Designing a minibinder against a DUF2294 family protein

The target is a DUF2294 family protein from Chloroflexota.

Target sequence: MAQLQIVYLLRPGTQEQWRRLYQEVAESRREQFEESCRHMGITQVQVRLVQMLHSDLMLMTLHTREPQKTLQELASAERPFERWLRAQLQGLLGWNVQDVVTGLLDSQGDLIFTWSPKM

Starting binder sequence: DPEFERVRQEFIDDLAAELKEESGRLSSEEARSIARAVYNQALAILRARGDPTPESIRAYKERFIDRLRS

Predicted starting complex, target first:
């Protein structure tokens, strides 16, 4: 079991919007989220909000059996749920999440330092 | 590559210190773990847009720290 970690800096004042997004994914879009995870080989998603003095930081940890497949699917996913989620993240973060995922895929050797074989 | 390893260590040390200043709840180990994740992410982004250099890695770190403080 491997971990993929992505770090986001939140815009000030968006903490409630992030909480509502997480709640929508966990409740009204739960089946779409679970199907997306199964397709990508993701077995668990953890989101940790770290409160800081000026900007909050979000650490997203994806647990996966197949990290290369997960990154490839994240980079190429165009199903309605993935398009919706990407749009939500782009609106909250103000930058293109797809560029981050694509860059992570191209640098797999460097990602070895962030992998954990057990969680 | 020794120069890239020095740049990596500088990045991690500087960012971990800034994270601890920004959050009194992070341990040194947690701050360094987050800093390592940010470094790997920075390399991935820079490689997607060209070859990373010590200068571009340091610039990414400074921009990240600036955003962290804003």
């Amino acid at each position: 079991m491997a971990q993929l970690q992505i770090v986001y800096l939140l815009r000030p004042g968006t903490q409630e919007q992030w909480r509502r997004l997480y709640q929508e994914v966990a409740e009204s879009r739960r089946e779409q989220f679970e199907e997306s995870c199964r397709h990508m080989g993701i077995t668990q998603v953890q989101v940790r909000l770290v409160q800081m003095l000026h900007s909050d930081l979000m650490l997203m940890t994806l647990h996966t059996r197949e990290p290369q497949k997960t990154l490839q699917e994240l980079a190429s996913a165009e199903r309605p749920f993935e398009r919706w989620l990407r749009a939500q993240l782009q609106g909250l973060l103000g930058w293109n999440v797809q560029d981050v995922v694509t860059g992570l895929l191209d640098s797999q050797g460097d990602l070895i330092f962030t992998w954990s074989p057990k969680m | 590559d020794p120069e890239f390893e020095r740049v990596r260590q500088e990045f991690i040390d500087d960012l971990a210190a800034e994270l601890k200043e920004e959050s009194g709840r992070l341990s040194s180990e947690e701050a360094r773990s987050i800093a390592r994740a940010v470094y790997n992410q920075a390399l991935a982004i820079l490689r997607a847009r060209g070859d990373p250099t010590p200068e571009s890695i340091r610039a990414y770190k400074e921009r990240f720290i600036d955003r962290l403080r804003s």

Every structure and outcome here is a computed prediction, and none has been measured.

Trial 1. Problem: What happens when the starting binder, the first parent sequence, takes the edits Glu22Ile/Arg47Tyr? Solution: Predicted binding is reduced. In the binder's first helix, Glu22 hydrogen-bonds to target Leu53 and His54, whereas isoleucine only rests against target Met52 and Leu53. Binder position 47 grazes the target with either side chain. Position 22 may prefer a polar residue, though the two edits are not separated.

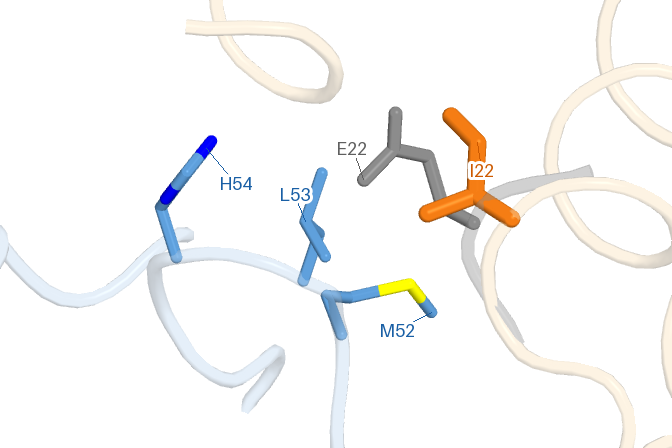
Glu22Ile, with the old side chain in gray, the new one in orange, and target Met52, Leu53 and His54 in blue. The close-ups each come from a single predicted structure, whose polar contacts are dashed; the discussion ignores those that don't recur across predictions.

Trial 2. Problem: How does Asp51Asn/Arg67Gln compare with the parent sequence? Solution: Predicted binding is essentially unchanged. Binder position 51 lies in a loop without lasting target contact. Position 67, in the third helix, bonds to target Ser55 through its backbone, which glutamine can do as well as arginine. The parent sequence stays.

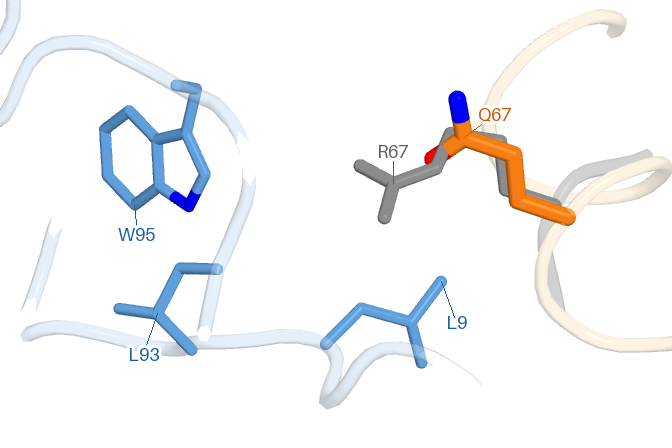
Arg67Gln, shown with target Leu9, Leu93 and Trp95.

Trial 3. Problem: What does Ala44Val/Leu68Gln do? Solution: Computed binding goes down. In the binder's second helix, Val44 keeps alanine's contacts with target Gly103 and Leu104 and adds Ser107. Gln68 still lies against target Leu9 and Met52 and gains backbone bonding to Ser55. The added contacts do not explain the loss; crowding at 44 or a polar amide among greasy neighbors at 68 might.

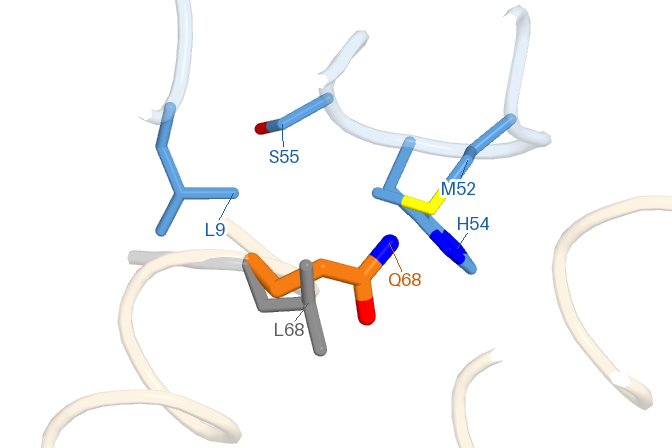
Leu68Gln, shown with target Leu9, Met52, His54 and Ser55.

Trial 4. Problem: How does the binder fare with Ser23Arg/Leu68Gln? Solution: It is much less likely to bind, by the model. The binder's loop residue Ser23 bonds to the backbone of target Gln51 and sits against Met52; arginine only brushes them. Binder Leu26 lets go of target Val50, and Gln68 loses target Met52. Since the previous trial shares Leu68Gln, the steeper fall suggests that arginine fits this loop poorly.

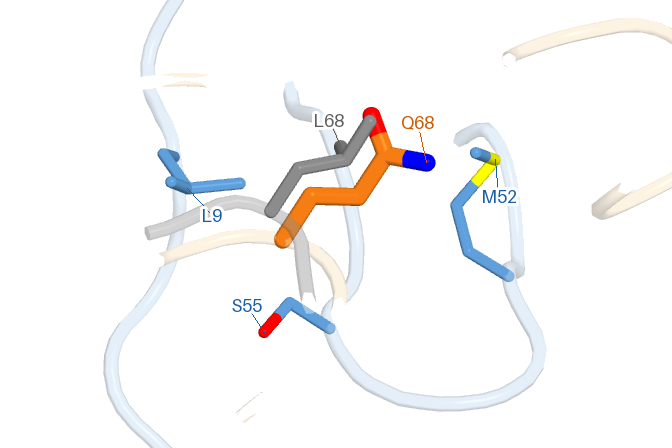
Leu68Gln, shown with target Leu9, Met52 and Ser55.

Trial 5. Problem: What is the effect of Glu22Tyr/Ile45Thr? Solution: Predicted binding is reduced. Tyr22 keeps the backbone bond to target Leu53 but gives up Met52 and His54. In the second helix, Ile45 leans on target Val100, which the smaller, more polar threonine scarcely reaches. Either the ring at 22 or the lost hydrophobic contact at 45 could be responsible.

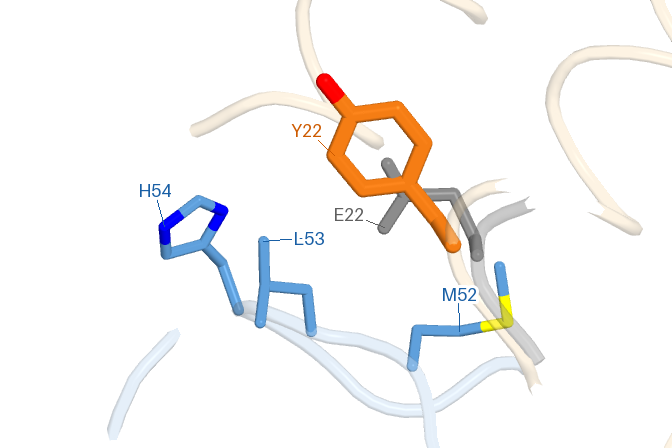
Glu22Tyr, shown with target Met52, Leu53 and His54.

Trial 6. Problem: What follows from Arg67Ile/Ser70Tyr, near the binder's C-terminus? Solution: Computed binding goes down. Ile67 trades the backbone bond to target Ser55 for contact with Leu9, while Tyr70, like serine, stays at the fringe. Binder Glu22 also loses part of its hold on target His54. The pair may unsettle the fit against this target loop.

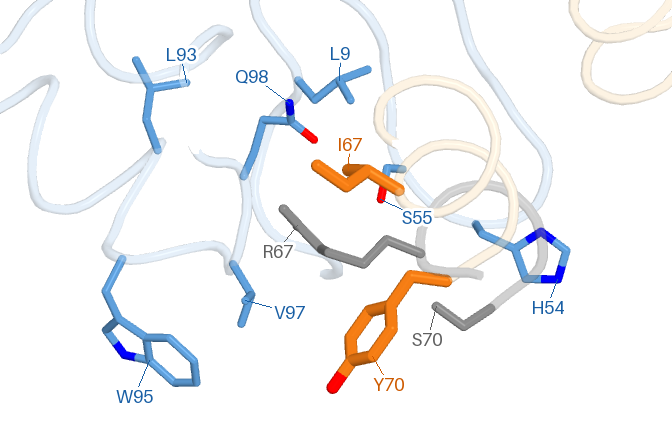
Arg67Ile/Ser70Tyr, shown with target residues including Leu9, His54, Ser55 and Trp95.

Trial 7. Problem: Which way does Glu22Trp/Phe64Tyr move the prediction? Solution: The design is less likely to bind, by the model. Trp22 holds target Leu53 but loses Met52 and His54, and binder Ser23 also slips off that methionine. Position 64, in the third helix, meets target Leu9 with either ring, so the bulky tryptophan seems the likelier cause.

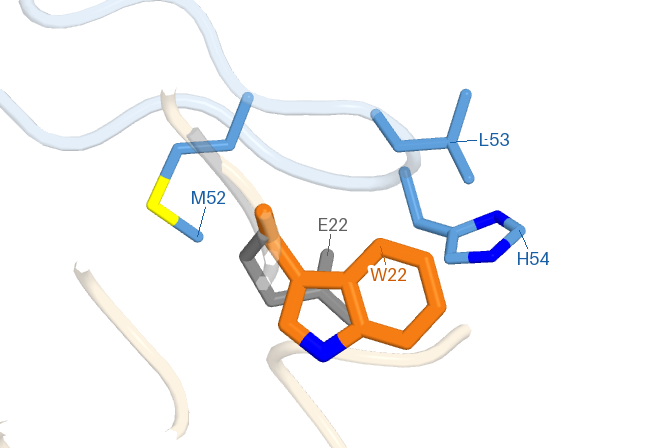
Glu22Trp, shown with target Met52, Leu53 and His54.

Trial 8. Problem: What comes of Glu22Gln/Asn40Leu/Arg67Gln? Solution: Predicted binding is about the same. Gln22 lies against target Met52 and Leu53 without glutamate's hydrogen bonds, Leu40 loses asparagine's contact with target Thr114, and Gln67 reaches target Leu9 and Trp95. The lost interactions may be dispensable, or the new packing may offset them. None of these edits is kept.

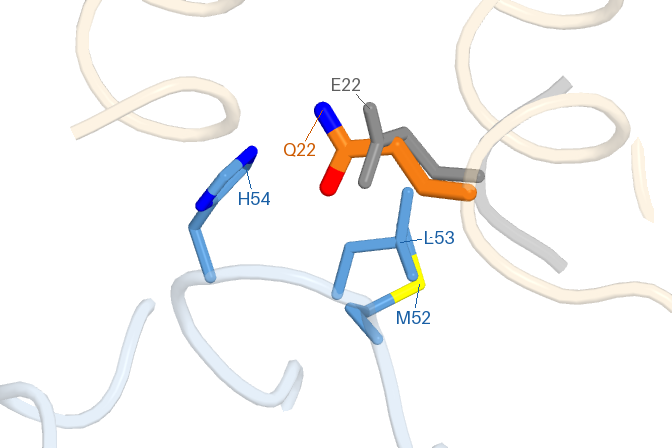
Glu22Gln, shown with target Met52, Leu53 and His54.

Trial 9. Problem: How does Leu19Tyr/Ala44Tyr/Leu68Thr perform? Solution: Predicted binding is reduced, and the binder shifts on the target. Tyr19, in the first helix, gains contact with target Leu57. Tyr44 keeps target Leu104 but exchanges Gly103 for Leu71, and Thr68 only skims target Leu9 and Met52. A large ring at 44 may displace the helix, while threonine probably cannot fill leucine's place.

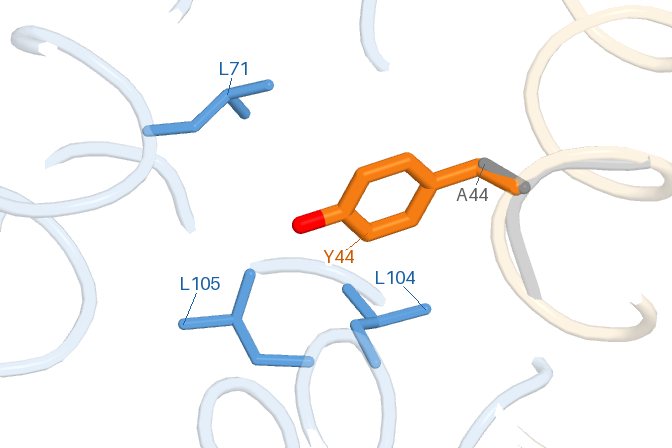
Ala44Tyr, with the old binder laid onto the new pose and target Leu71, Leu104 and Leu105 drawn.

Trial 10. Problem: What happens with Ala48Arg/Phe64Tyr/Arg67Gln? Solution: Predicted binding is improved. In the second helix, Ala48 hardly reaches the target, but arginine stretches along target Thr102 and Gly103 and forms a salt bridge with Asp106. Tyr64 eases away from target Leu9, and Gln67 retains the backbone bond to target Ser55. Arginine's reach and charge are a plausible source of the gain, though it is not tested alone. All three edits enter the parent sequence.

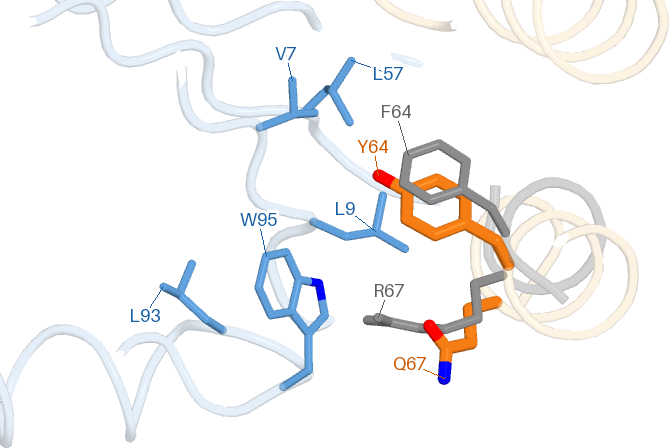
Phe64Tyr/Arg67Gln, shown with target Val7, Leu9, Leu57, Leu93 and Trp95.

Trial 11. Problem: What does Ser23Asn/Ala37Ser do to this parent sequence? Solution: Computed binding goes up. Asn23 preserves the bond to the backbone of target Gln51, although it leaves Met52, which binder Leu19 now contacts. In the second helix, Ser37 hydrogen-bonds to target Gln5, which alanine only grazes. The hydroxyl may help by supplying a polar partner with little added bulk. Both edits are carried forward.

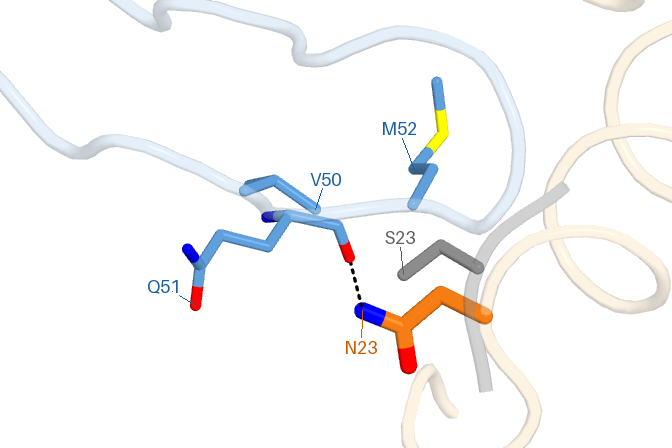
Ser23Asn, shown with target Val50, Gln51 and Met52.

Trial 12. Problem: How does the binder fare with Ala44Gly/Asp51Asn? Solution: It is more likely to bind, by the model. Glycine gives up alanine's packing against target Gly103 and Leu104, while binder Arg47 settles onto that Gly103. Asn51 remains away from the interface. Glycine usually destabilizes a helix, but removing the methyl group here may let neighboring residues fit the target better. Both edits join the parent sequence.

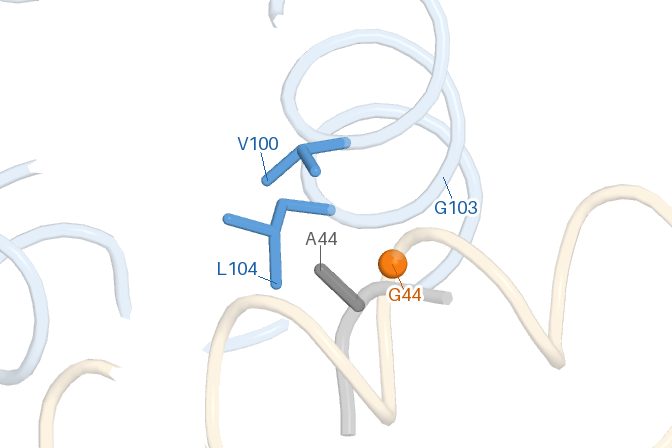
Ala44Gly, shown with target Val100, Gly103 and Leu104.

Trial 13. Problem: What is the effect of Asn40Leu/Asp66Glu? Solution: Predicted binding is practically unchanged. Binder position 40 now only brushes the target as either residue, and position 66 makes no lasting contact. Binder Arg47 loses a hydrogen bond to target Ser107 at little apparent cost. The parent sequence stands.

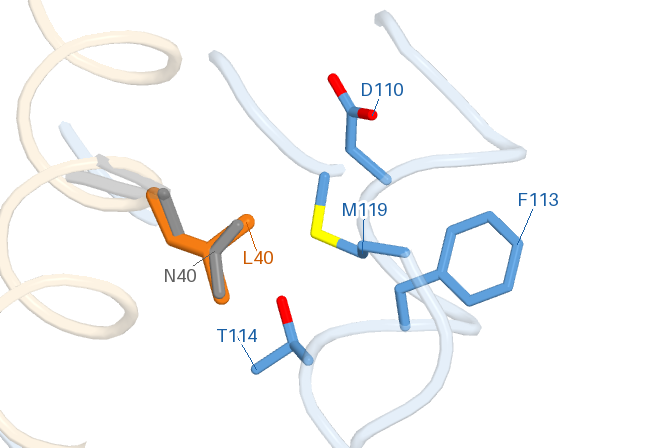
Asn40Leu, shown with target Asp110, Phe113, Thr114 and Met119.

Trial 14. Problem: What comes of Gln41His/Tyr64Phe? Solution: Computed binding goes down sharply. In the second helix, Gln41 nestles against target Ile6, Val7 and Val100 and bonds to the Val7 backbone. Histidine keeps all this and adds target Leu104, while Phe64 keeps target Leu9 and adds Trp95, so these contacts do not explain the drop. The rigid histidine may disturb its neighbors: binder Ile45 loses target Trp95, and binder Arg47 loses target Gly103 and Ser107.

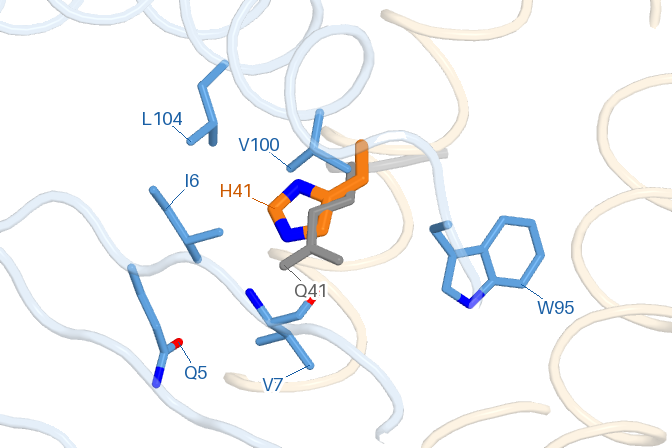
Gln41His, shown with target Gln5, Ile6, Val7, Trp95, Val100 and Leu104.

Trial 15. Problem: How does Glu22Gln/Asn40Leu/Tyr60Phe compare with the parent sequence? Solution: Computed binding stays roughly level. Gln22 drops target Met52 and His54 but still bonds to the Leu53 backbone. Leu40 finds target Ile112, and binder position 60 stays clear of the target. The bonds to target His54 again look dispensable when position 22 remains polar and similar in size. The edits are not kept.

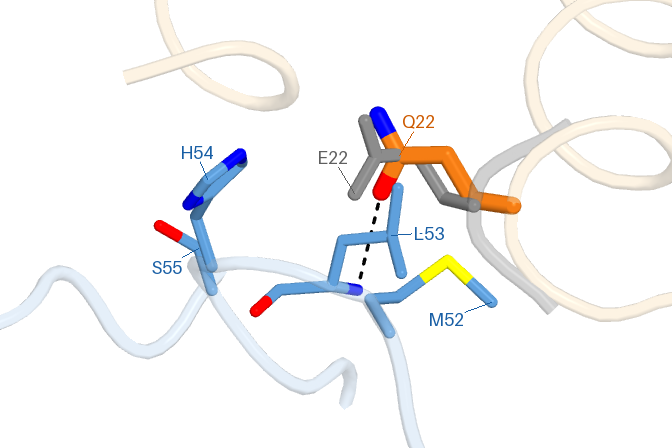
Glu22Gln, shown with target Met52, Leu53, His54 and Ser55.

Trial 16. Problem: What follows from Gln67Tyr/Leu68Ser? Solution: Predicted binding is greatly reduced. Tyr67 spreads over target Leu9, Gly94 and Trp95 but loses the backbone bond to Ser55. Ser68 touches target Leu9 and Ser55 but lacks leucine's contact with Met52, and binder Glu22 loses much of its hydrogen bonding to the same target loop. Together, the edits appear to loosen the binder's hold on that loop.

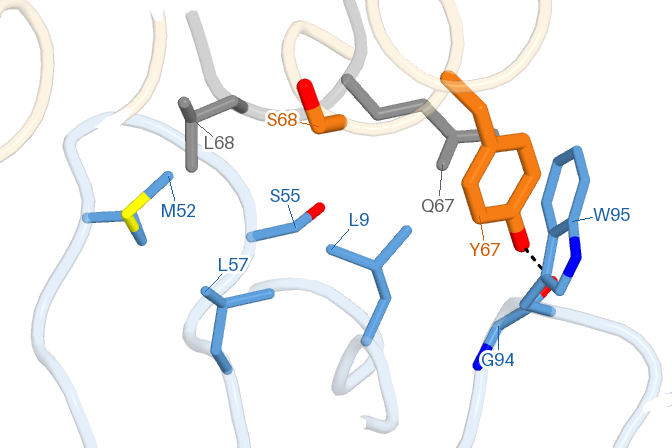
Gln67Tyr/Leu68Ser, shown with target Leu9, Met52, Ser55, Leu57, Gly94 and Trp95.

Trial 17. Problem: Which way does Glu21Met/Gln41Val move the prediction? Solution: The design is far less likely to bind, by the model. Binder position 21 only skims target Leu53 before and after. Val41 contacts target Val100 and Leu104 but loses Ile6 and Val7, and its side chain cannot hydrogen-bond to that strand's backbone. Losing glutamine's length and amide is the probable cause.

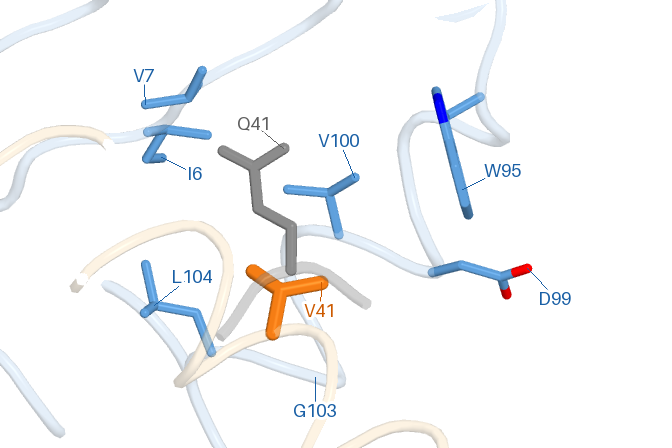
Gln41Val, shown with target residues including Ile6, Val7, Val100 and Leu104.

Trial 18. Problem: What does Gln41Phe/Arg69Thr do? Solution: Computed binding goes down steeply, and the binder changes position. Phe41 rests on target Ile6, Val100 and Leu104 without the bond to Val7, while binder Ile45 and Arg47 lose contacts of their own. Binder position 69 remains marginal, so the likely lesson is that hydrophobic bulk cannot replace glutamine at 41.

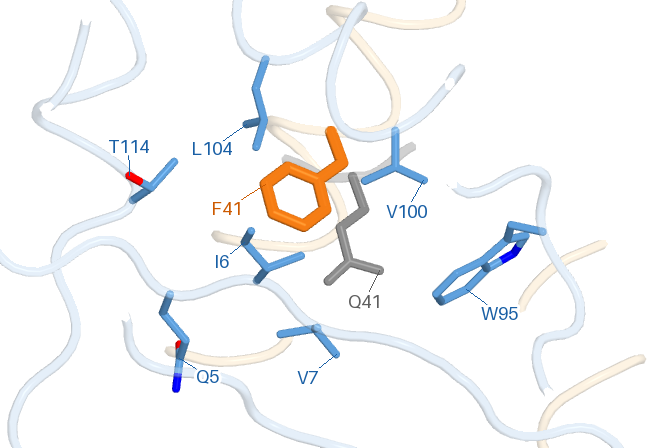
Gln41Phe, shown with target residues including Ile6, Val7, Trp95, Val100 and Leu104.

Trial 19. Problem: How does Asp1Ser/Glu22Gln perform? Solution: Predicted binding is essentially unchanged. The binder's first residue has no steady partner either way. Gln22 leaves target Met52 and His54 while bonding to the Leu53 backbone, which suggests that glutamate's charge is not required. The parent sequence stays.

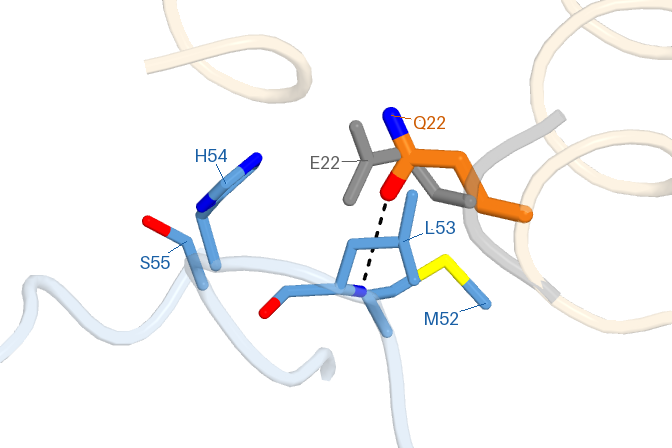
Glu22Gln, shown with target Met52, Leu53, His54 and Ser55.

The best design comes from trial 12 and carries Ser23Asn/Ala37Ser/Ala44Gly/Ala48Arg/Asp51Asn/Phe64Tyr/Arg67Gln. Its predicted binding is greatly improved over the start, and its interface is modelled with confidence.

Final binder sequence: DPEFERVRQEFIDDLAAELKEENGRLSSEEARSIARSVYNQALGILRRRGNPTPESIRAYKERYIDQLRS

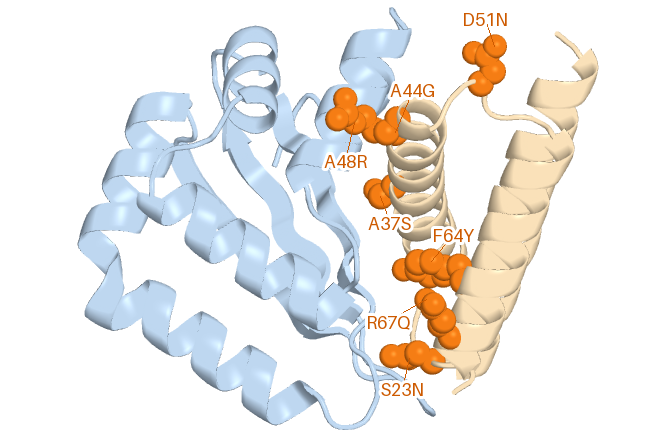
The whole final complex, with the target in pale blue, the binder in pale orange, and side chains that differ from the start as orange spheres.

The predictions favor a binder whose second helix spans the target's strand at Gln5 to Val7 and its helix around Val100 to Ser107. Binder Gln41 appears central, combining packing with a bond to the target Val7 backbone; every trial replacing it, whether with histidine, valine or phenylalanine, greatly reduces predicted binding. Binder Ile34, Val38 and Ile45 supply hydrophobic contact, and binder Glu30 pairs with target Arg48. The favored helix also has a small hydroxyl at 37, glycine at 44 and a long, positive arginine at 48, though each arrives alongside other edits. In the final model that arginine lies along target Asp99, Thr102 and Gly103 without its earlier salt bridge, so reach may matter as much as charge.

Around the target's loop from Gln51 to Ser55, the predictions favor glutamate or glutamine at binder position 22, a compact polar residue at 23, glutamine or arginine at 67, and leucine at 68. Binder positions 1, 40, 60 and 66 tolerate the edits tried. Judging from combined edits, the choices to avoid are hydrophobic or aromatic residues at 22 and 67, arginine at 23, larger side chains at 44, and polar replacements at 45 and 68.